# Substitutions in a minibinder against glycine cleavage system H protein

The target was the bacterial glycine cleavage system H protein.

Target sequence: MARDPSTLRYAETHEWVDVQEEGGDKFATIGISAFAVEQLNDLVYMDLPEVGRTLEVGEEFGEVESVKAVSPLYSPVAGEVVAVHTDLPDNLDNLNDDAFDFGWILKVKLSADLPETLMDFAAYQKQCSEAG

Starting binder sequence: SLMERRRAEYLVRELVKRYVAIQKMIKADGDVREILRILEEAREVLEAYIALAHVVSEEDLESLINFFQRLVNAVEEYIRRQ

Co-folded model of the target and the binder:
Amino acid sequence: MARDPSTLRYAETHEWVDVQEEGGDKFATIGISAFAVEQLNDLVYMDLPEVGRTLEVGEEFGEVESVKAVSPLYSPVAGEVVAVHTDLPDNLDNLNDDAFDFGWILKVKLSADLPETLMDFAAYQKQCSEAG
Amino acid sequence: SLMERRRAEYLVRELVKRYVAIQKMIKADGDVREILRILEEAREVLEAYIALAHVVSEEDLESLINFFQRLVNAVEEYIRRQ
Repeated sequence: MARDPSTLRYAETHEWVDVQEEGGDKFATIGISAFAVEQLNDLVYMDLPEVGRTLEVGEEFGEVESVKAVSPLYSPVAGEVVAVHTDLPDNLDNLNDDAFDFGWILKVKLSADLPETLMDFAAYQKQCSEAG
Repeated sequence: SLMERRRAEYLVRELVKRYVAIQKMIKADGDVREILRILEEAREVLEAYIALAHVVSEEDLESLINFFQRLVNAVEEYIRRQ
């Protein structure tokens, strides 16, 4: 099931959000964009939250590291962590080729609607082009 | 030389391996004495890398030193929590 980047919502800090509904509940799958992966270059470490942790919008839930930089990971949503991608920290090289399917980091059971500040793909692409 | 640059690249990978190993041990609430032993190995790797500073950029050298300092900070924080 290939995730299409053009259908996602994006935070200014480069986290992507893919919303699904199951059984009347809403869930968000979260990762970081291919742009962010390229900017960080040669990721060596990722810290993941525990399942069951409650997150608020903008809360730091983890971090990614390269030799050159440390980047916090901020939650674009509010809710409870229901799954984390436990294989990802041992396979960070795969993010270079697949930030949007393999590259999922966590899944959150939403407790609130997505923030109005999350960008659609077109707005996010504009931000990335202006940063370069 | 090309051999020295390849050696420097190898030493970066060796430091990264120890960084990752220590971080995993911290997450698993691992033994402080074993973590400190591996940290000493990481320090020795960094010293060997510094001996090759003439074949690497100043930016890469500073980055690796800062990377090692982040590892030291993580270990110190872990010890304080014990």

Every judgment of binding here, like every structure behind it, came from computation and not from experiment.

## Trial 1: F67L+R70S

With F67L+R70S, predicted binding was far weaker than for the starting design, which served as the first template. On binder helix 3, F67 had rested against target V44 and V67, while R70 formed a salt bridge with target E65, hydrogen-bonded to the backbone of target S66 and lay against target V70. The variant could not be placed reliably on the target, and the loss could not be apportioned between the substitutions.

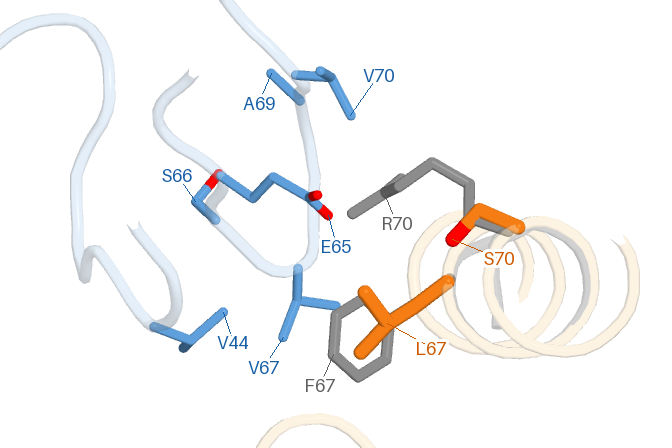
F67L+R70S overlaid on the earlier pose near target V44, E65, V67 and V70, with old side chains gray, new ones orange and target residues blue. Dashes in these pictures mark polar contacts in a single prediction; the text follows the consensus of the predictions, so the two can differ.

## Trial 2: F67V

F67V alone was predicted to be strongly deleterious. With valine replacing the ring that had covered target V44 and V67, no dependable binding mode emerged. Valine is hydrophobic but short and branched, so it probably could not span this nonpolar patch.

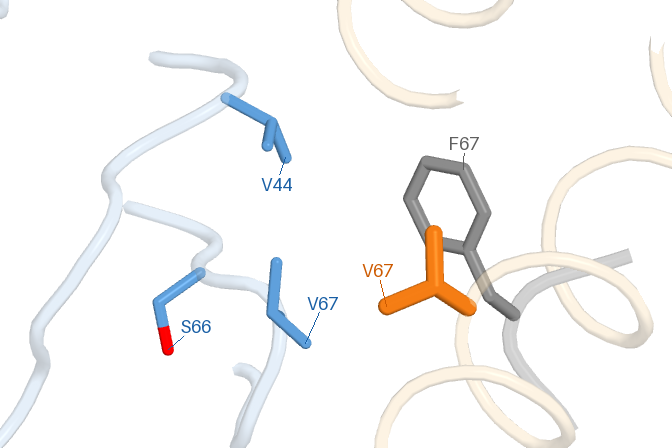
F67V beside target V44, S66 and V67.

## Trial 3: S63D

S63D was superior by the score and became the template. The serine, on helix 3, had only grazed target V67 and K68, whereas the aspartate settled against K68. A carboxylate near a lysine was plausibly favorable, although no salt bridge was modelled between them. On helix 1, binder K27 also gained a hydrogen bond to the backbone of target L48.

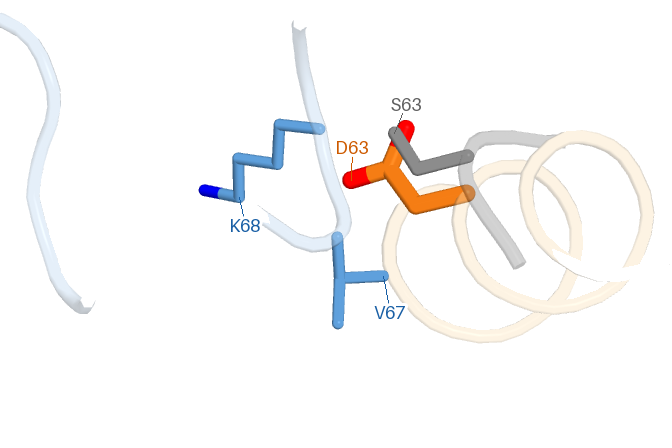
S63D next to target V67 and K68.

## Trial 4: Y19E+F67L

Y19E+F67L was far inferior to the new template by the score. Binder Y19, on helix 1, had leaned on target Y45 and E65 and hydrogen-bonded to the latter. The variant had no convincing placement. Glutamate may have been repelled by target E65, and leucine may have covered target V44 and V67 poorly, but these effects were not separated.

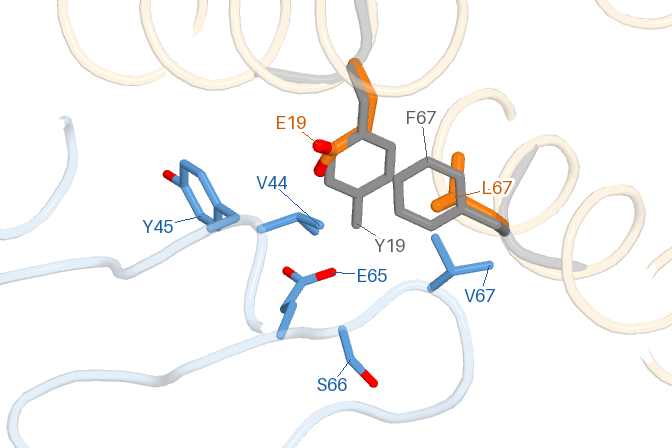
Y19E+F67L superposed on the earlier pose, with target V44, Y45, E65 and V67.

## Trial 5: Q23W+K27V

Q23W+K27V made predicted binding much weaker. In the template, Q23 of helix 1 lay against target Y45, and K27, a turn further on, paired with target D47 and hydrogen-bonded to the target L48 backbone. No trustworthy complex was obtained. Valine could supply neither polar interaction, and tryptophan was perhaps too bulky, so either could have been responsible.

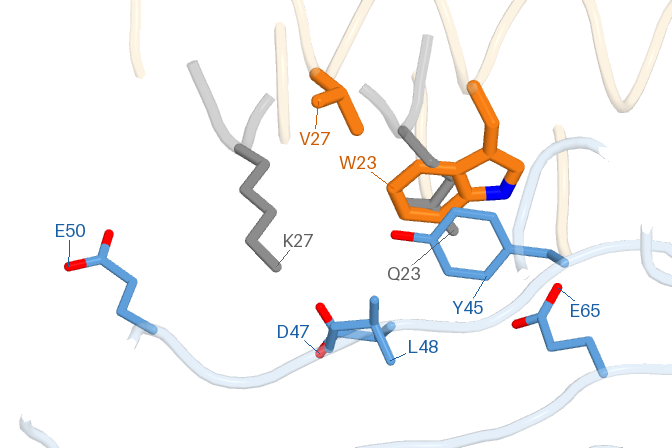
Q23W+K27V near target Y45, D47, L48 and E65.

## Trial 6: L64A+F67V

The pair L64A+F67V was predicted to be severely deleterious. Binder L64, on helix 3, had only brushed target V67, while F67 made the substantial contact there. The binder's position again became uncertain. Since F67V had done this alone in trial 2, the result said little about alanine at position 64.

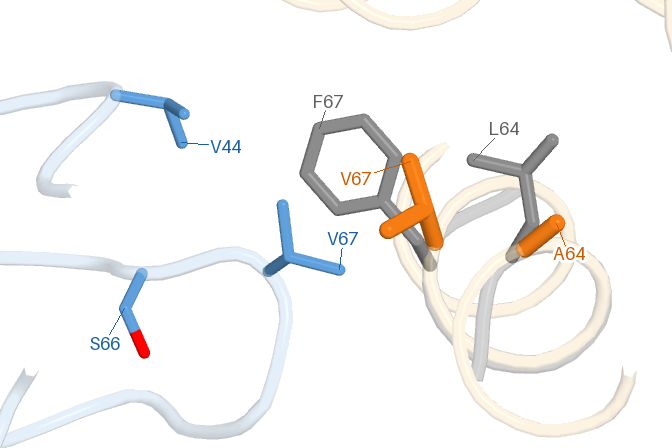
L64A+F67V with target V44, S66 and V67.

## Trial 7: V20Y

By the score, V20Y was markedly inferior. The valine, on helix 1, had made only glancing contact with target V44. Tyrosine reached target Y45, P89 and D90, hydrogen-bonding to D90 and to the P89 backbone. However, binder Y19 lost its packing against target Y45, and binder D63 its packing against target K68. The large ring may have won its contacts at the expense of the overall fit.

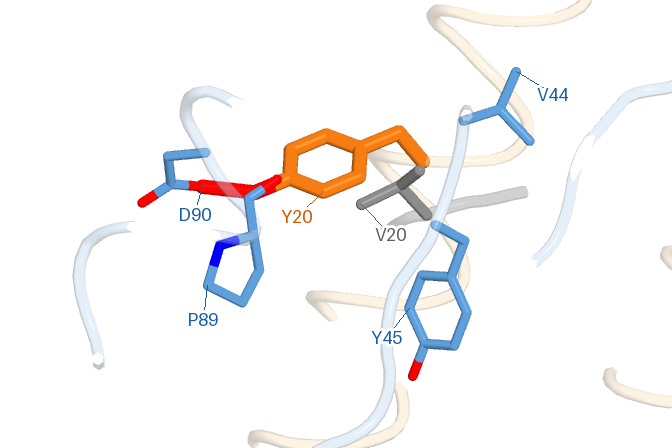
V20Y among target V44, Y45, P89 and D90.

## Trial 8: F67V+R70Y

Predicted binding was far weaker for F67V+R70Y. In the template, R70 paired with target E65, hydrogen-bonded to the backbone of target S66 and V67, and rested on target V70. Tyrosine lacks the charge to reproduce that network, and the variant found no reliable orientation. F67V was already damaging alone, so the cost of R70Y remained unknown.

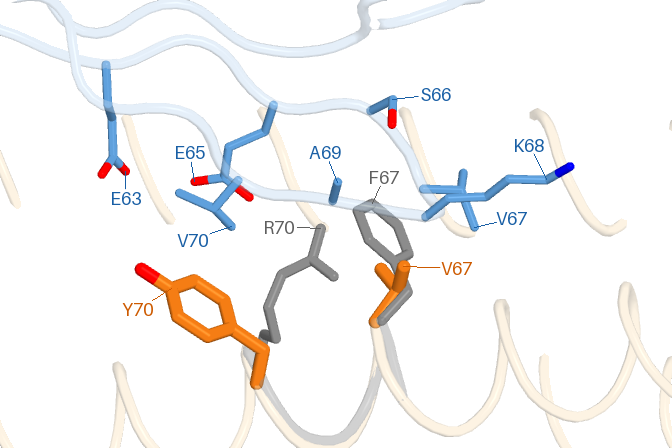
F67V+R70Y overlaid on the earlier pose, near target E65, S66, V67 and V70.

## Trial 9: R13D+L64V

R13D+L64V was predicted to be beneficial, and both substitutions joined S63D in the template. Binder position 13, on helix 1, had no persistent target contact as either arginine or aspartate, and V64 skimmed target V67 much as leucine had. The contacts did not explain the gain, and neither substitution was tested alone.

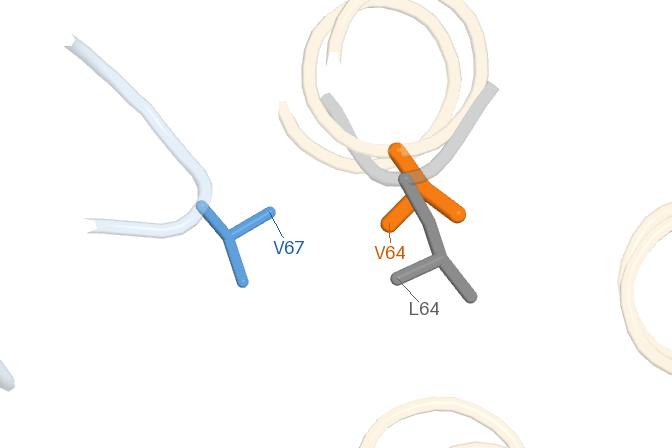
L64V beside target V67.

## Trial 10: V20F

V20F was far inferior to the updated template by the score. Where valine had scarcely reached target V44, phenylalanine pressed against target D90. Binder Y19 gained contact with target V44, but binder K27 lost its hydrogen bond to the target L48 backbone. Both aromatic replacements had now disturbed contacts elsewhere, suggesting that position 20 had too little room for a ring.

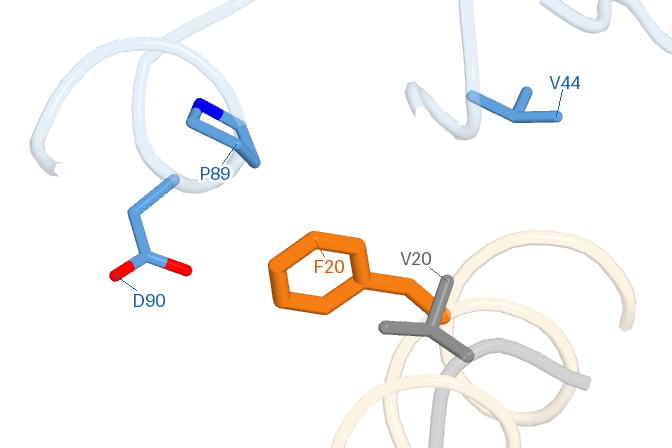
V20F near target V44, P89 and D90.

## Trial 11: Y19A

Y19A weakened predicted binding greatly. The tyrosine had packed against target Y45 and E65 and hydrogen-bonded to E65, whereas alanine kept no lasting contact. Binder K24 and K27 also lost their salt bridges to target D90 and D47, respectively, and K27 let go of the target L48 backbone. Binder V20 now met target V44, and binder D13 came close to the like-charged target D42. The tyrosine therefore seemed to help position the whole of helix 1.

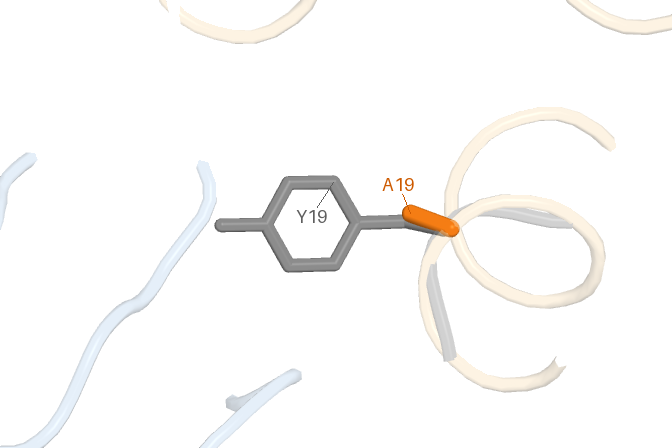
Y19A with the old binder superposed on the new pose and no target residue near enough to draw.

## Trial 12: F67V

F67V, repeated on the current template, was again predicted to be strongly deleterious. Without the ring against target V44 and V67, there was no credible docked arrangement. The substitutions accepted since trial 2 had evidently not relieved the dependence on this phenylalanine.

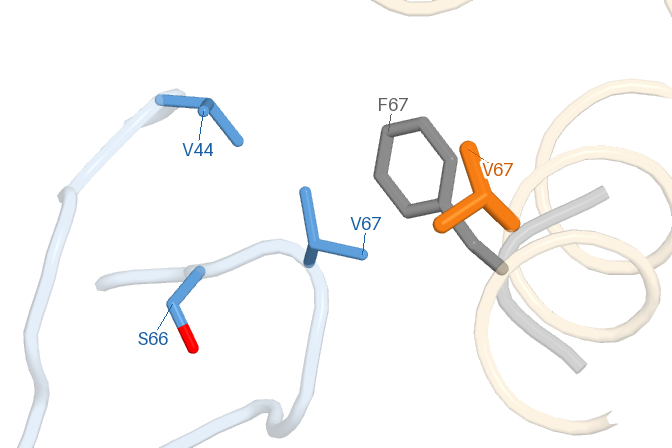
F67V alongside target V44, S66 and V67.

## Trial 13: K27M+V64K

For K27M+V64K, predicted binding was much weaker. Methionine still touched target D47, but without the lysine's salt bridge or its hydrogen bond to the target L48 backbone. Binder K64 packed against target V67, which valine had only grazed, and binder Y19 came away from target Y45. Losing a charge pair and putting a charge beside a nonpolar residue were both plausible costs.

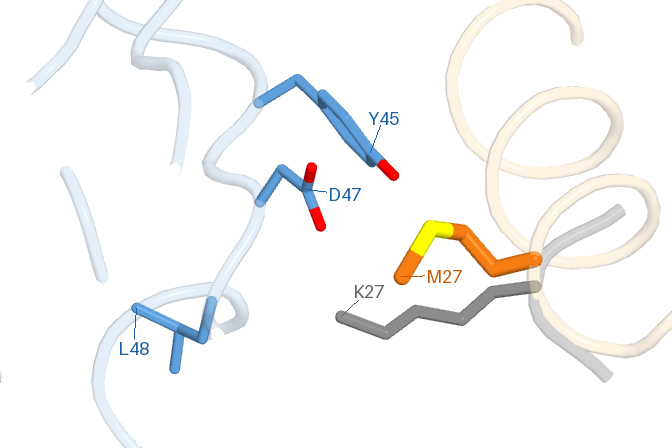
K27M with target Y45, D47 and L48.

## Trial 14: E59L

E59L was predicted to be roughly neutral and was not carried forward. Binder E59, on helix 3, had formed a salt bridge with target K68, while leucine made no consistent contact. The bridge apparently contributed little, as is common for ion pairs exposed to water.

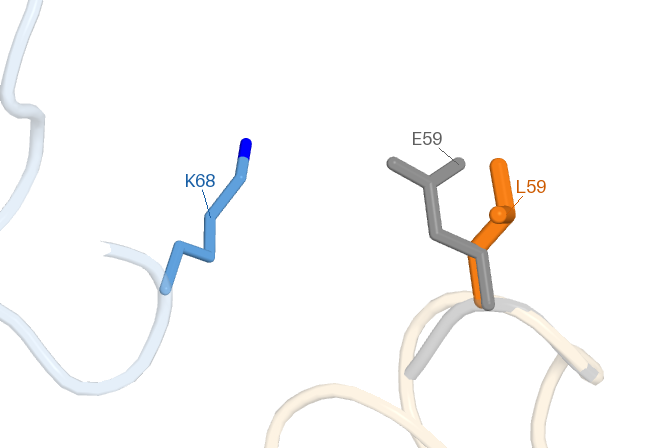
E59L and target K68.

## Trial 15: Q23K

With Q23K, predicted binding was stronger, and the substitution entered the template. Lysine preserved the glutamine's packing against target Y45 and added salt bridges to target E63 and E65, although binder Y19 lost its own contact with Y45. The site probably suited both parts of lysine, with the aliphatic stem along the aromatic ring and the charged tip at the acidic strand.

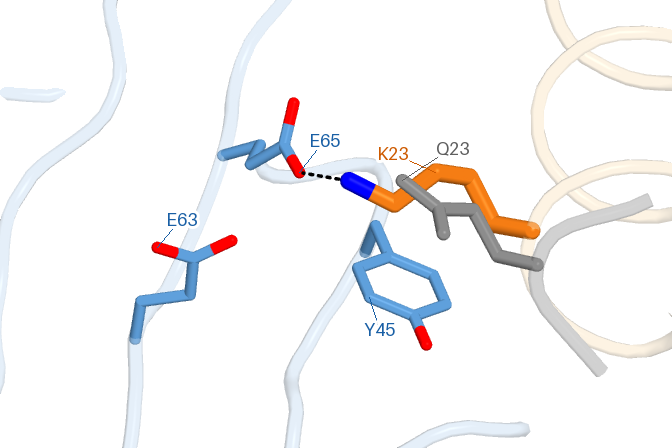
Q23K among target Y45, E63 and E65.

## Trial 16: K23I+K27R

K23I+K27R proved far inferior by the score. Isoleucine retained none of the contacts of binder K23 with target Y45, E63 and E65. Arginine conserved the charge at position 27, yet it only brushed target Y45 and no longer engaged target D47 or L48. It may have fitted poorly itself, or it may have been displaced once position 23 lost its hold.

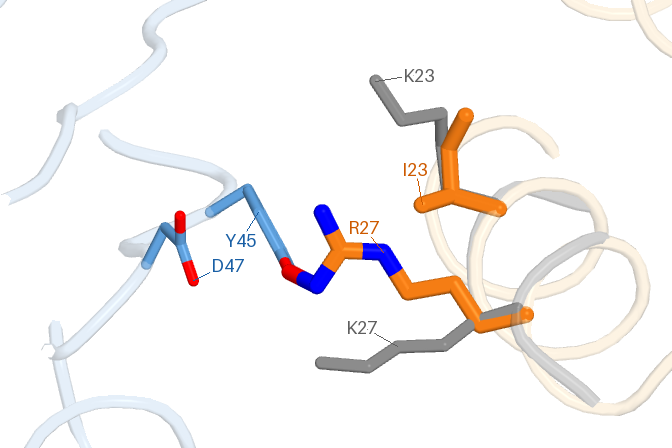
K23I+K27R near target Y45 and D47, with the old binder overlaid on the new pose.

## Trial 17: E59P

E59P left predicted binding about unchanged, and the template kept its glutamate. Like leucine, proline gave up the salt bridge to target K68 and made no stable contact in its place. Proline usually disrupts helices, but was perhaps tolerated because this position lay near the beginning of helix 3.

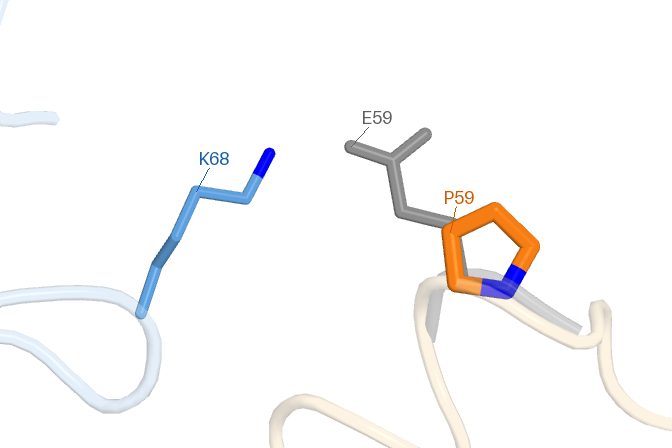
E59P and target K68.

## Trial 18: K23E+R70E

The double charge reversal K23E+R70E was predicted to be highly deleterious. Binder K23 had paired with target E63 and E65, and binder R70 had held E65 and the adjoining loop backbone. The variant could not be docked with any certainty. Repulsion from the target's glutamates was a likely cause, though the share of each substitution was unresolved.

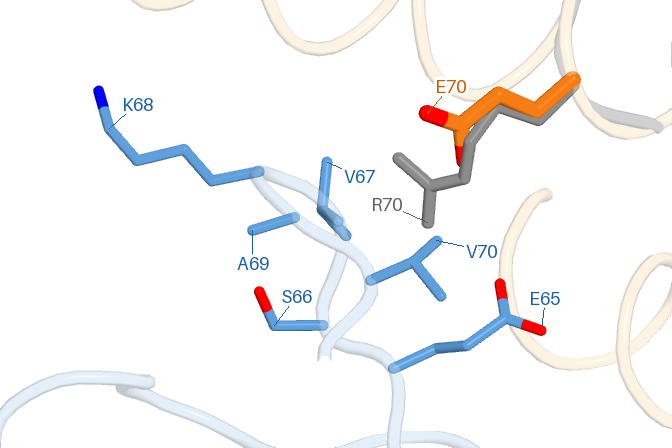
R70E superposed on the earlier pose, beside target E65, S66, V67 and V70.

## Trial 19: V64W+F67Y

V64W+F67Y gave far weaker predicted binding, leaving the template unchanged. Tryptophan made fuller contact with target V67 than valine had, and tyrosine still lay on target V44 and V67, so the contacts offered no clear explanation. Crowding by the indole or burial of the tyrosine hydroxyl were possibilities that this pair could not distinguish.

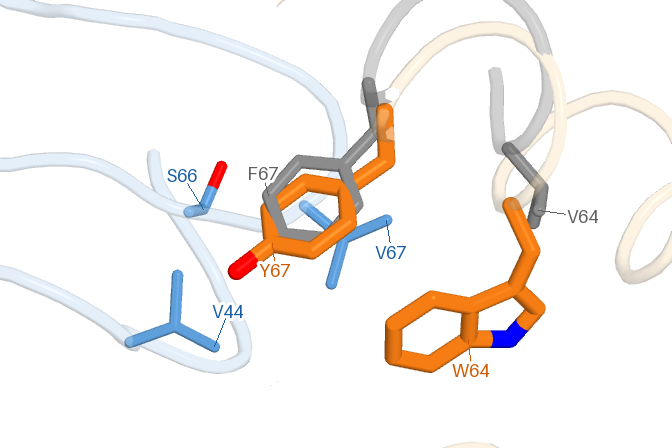
V64W+F67Y against target V44, S66 and V67.

## The final design and what the target favored

The best design was that of trial 15, carrying R13D+Q23K+S63D+L64V. It was far superior to the start by the score, and its interface was predicted with confidence.

Final binder sequence: SLMERRRAEYLVDELVKRYVAIKKMIKADGDVREILRILEEAREVLEAYIALAHVVSEEDLEDVINFFQRLVNAVEEYIRRQ

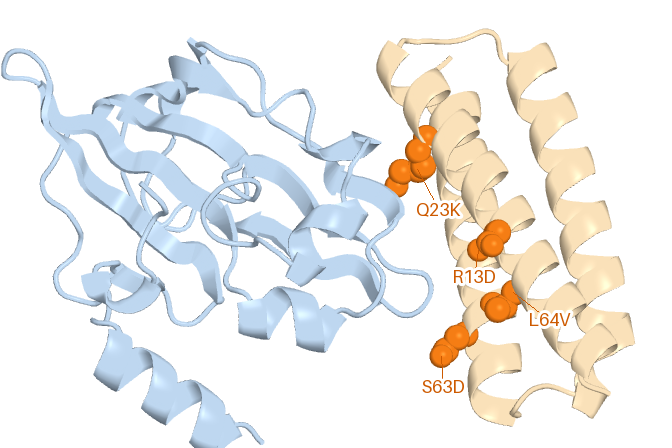
The whole final complex, with the target pale blue, the binder pale orange and side chains that differ from the start as orange spheres.

The predictions favored a binder that covered a small nonpolar patch and met the nearby acidic residues with positive charge. Binder F67 lay on target V44 and V67, with binder V16 also on V44, and every variant that replaced F67 fared far worse, although only valine was tested alone. Binder Y19 supplied a ring and a hydrogen bond at target E65 that alanine could not replace.

Among the charged positions, the clearest preference was for lysine at binder position 23, facing target Y45, E63 and E65. The favored design also paired binder K24 with target D90, binder K27 with target D47, and binder R70 with target E65 and the following loop. Support for K27 and R70 came only from double substitutions, and K24 was never varied. Near target K68, aspartate was preferred to serine at binder position 63, while position 59 tolerated losing its salt bridge. Binder D13 and V64 were favored as a pair, for reasons the contacts did not reveal.

The predictions argued against shrinking binder Y19 or F67, stripping or reversing the positive charges facing the target's acidic residues, and putting an aromatic ring at binder position 20, where added local contacts came with much weaker predicted binding.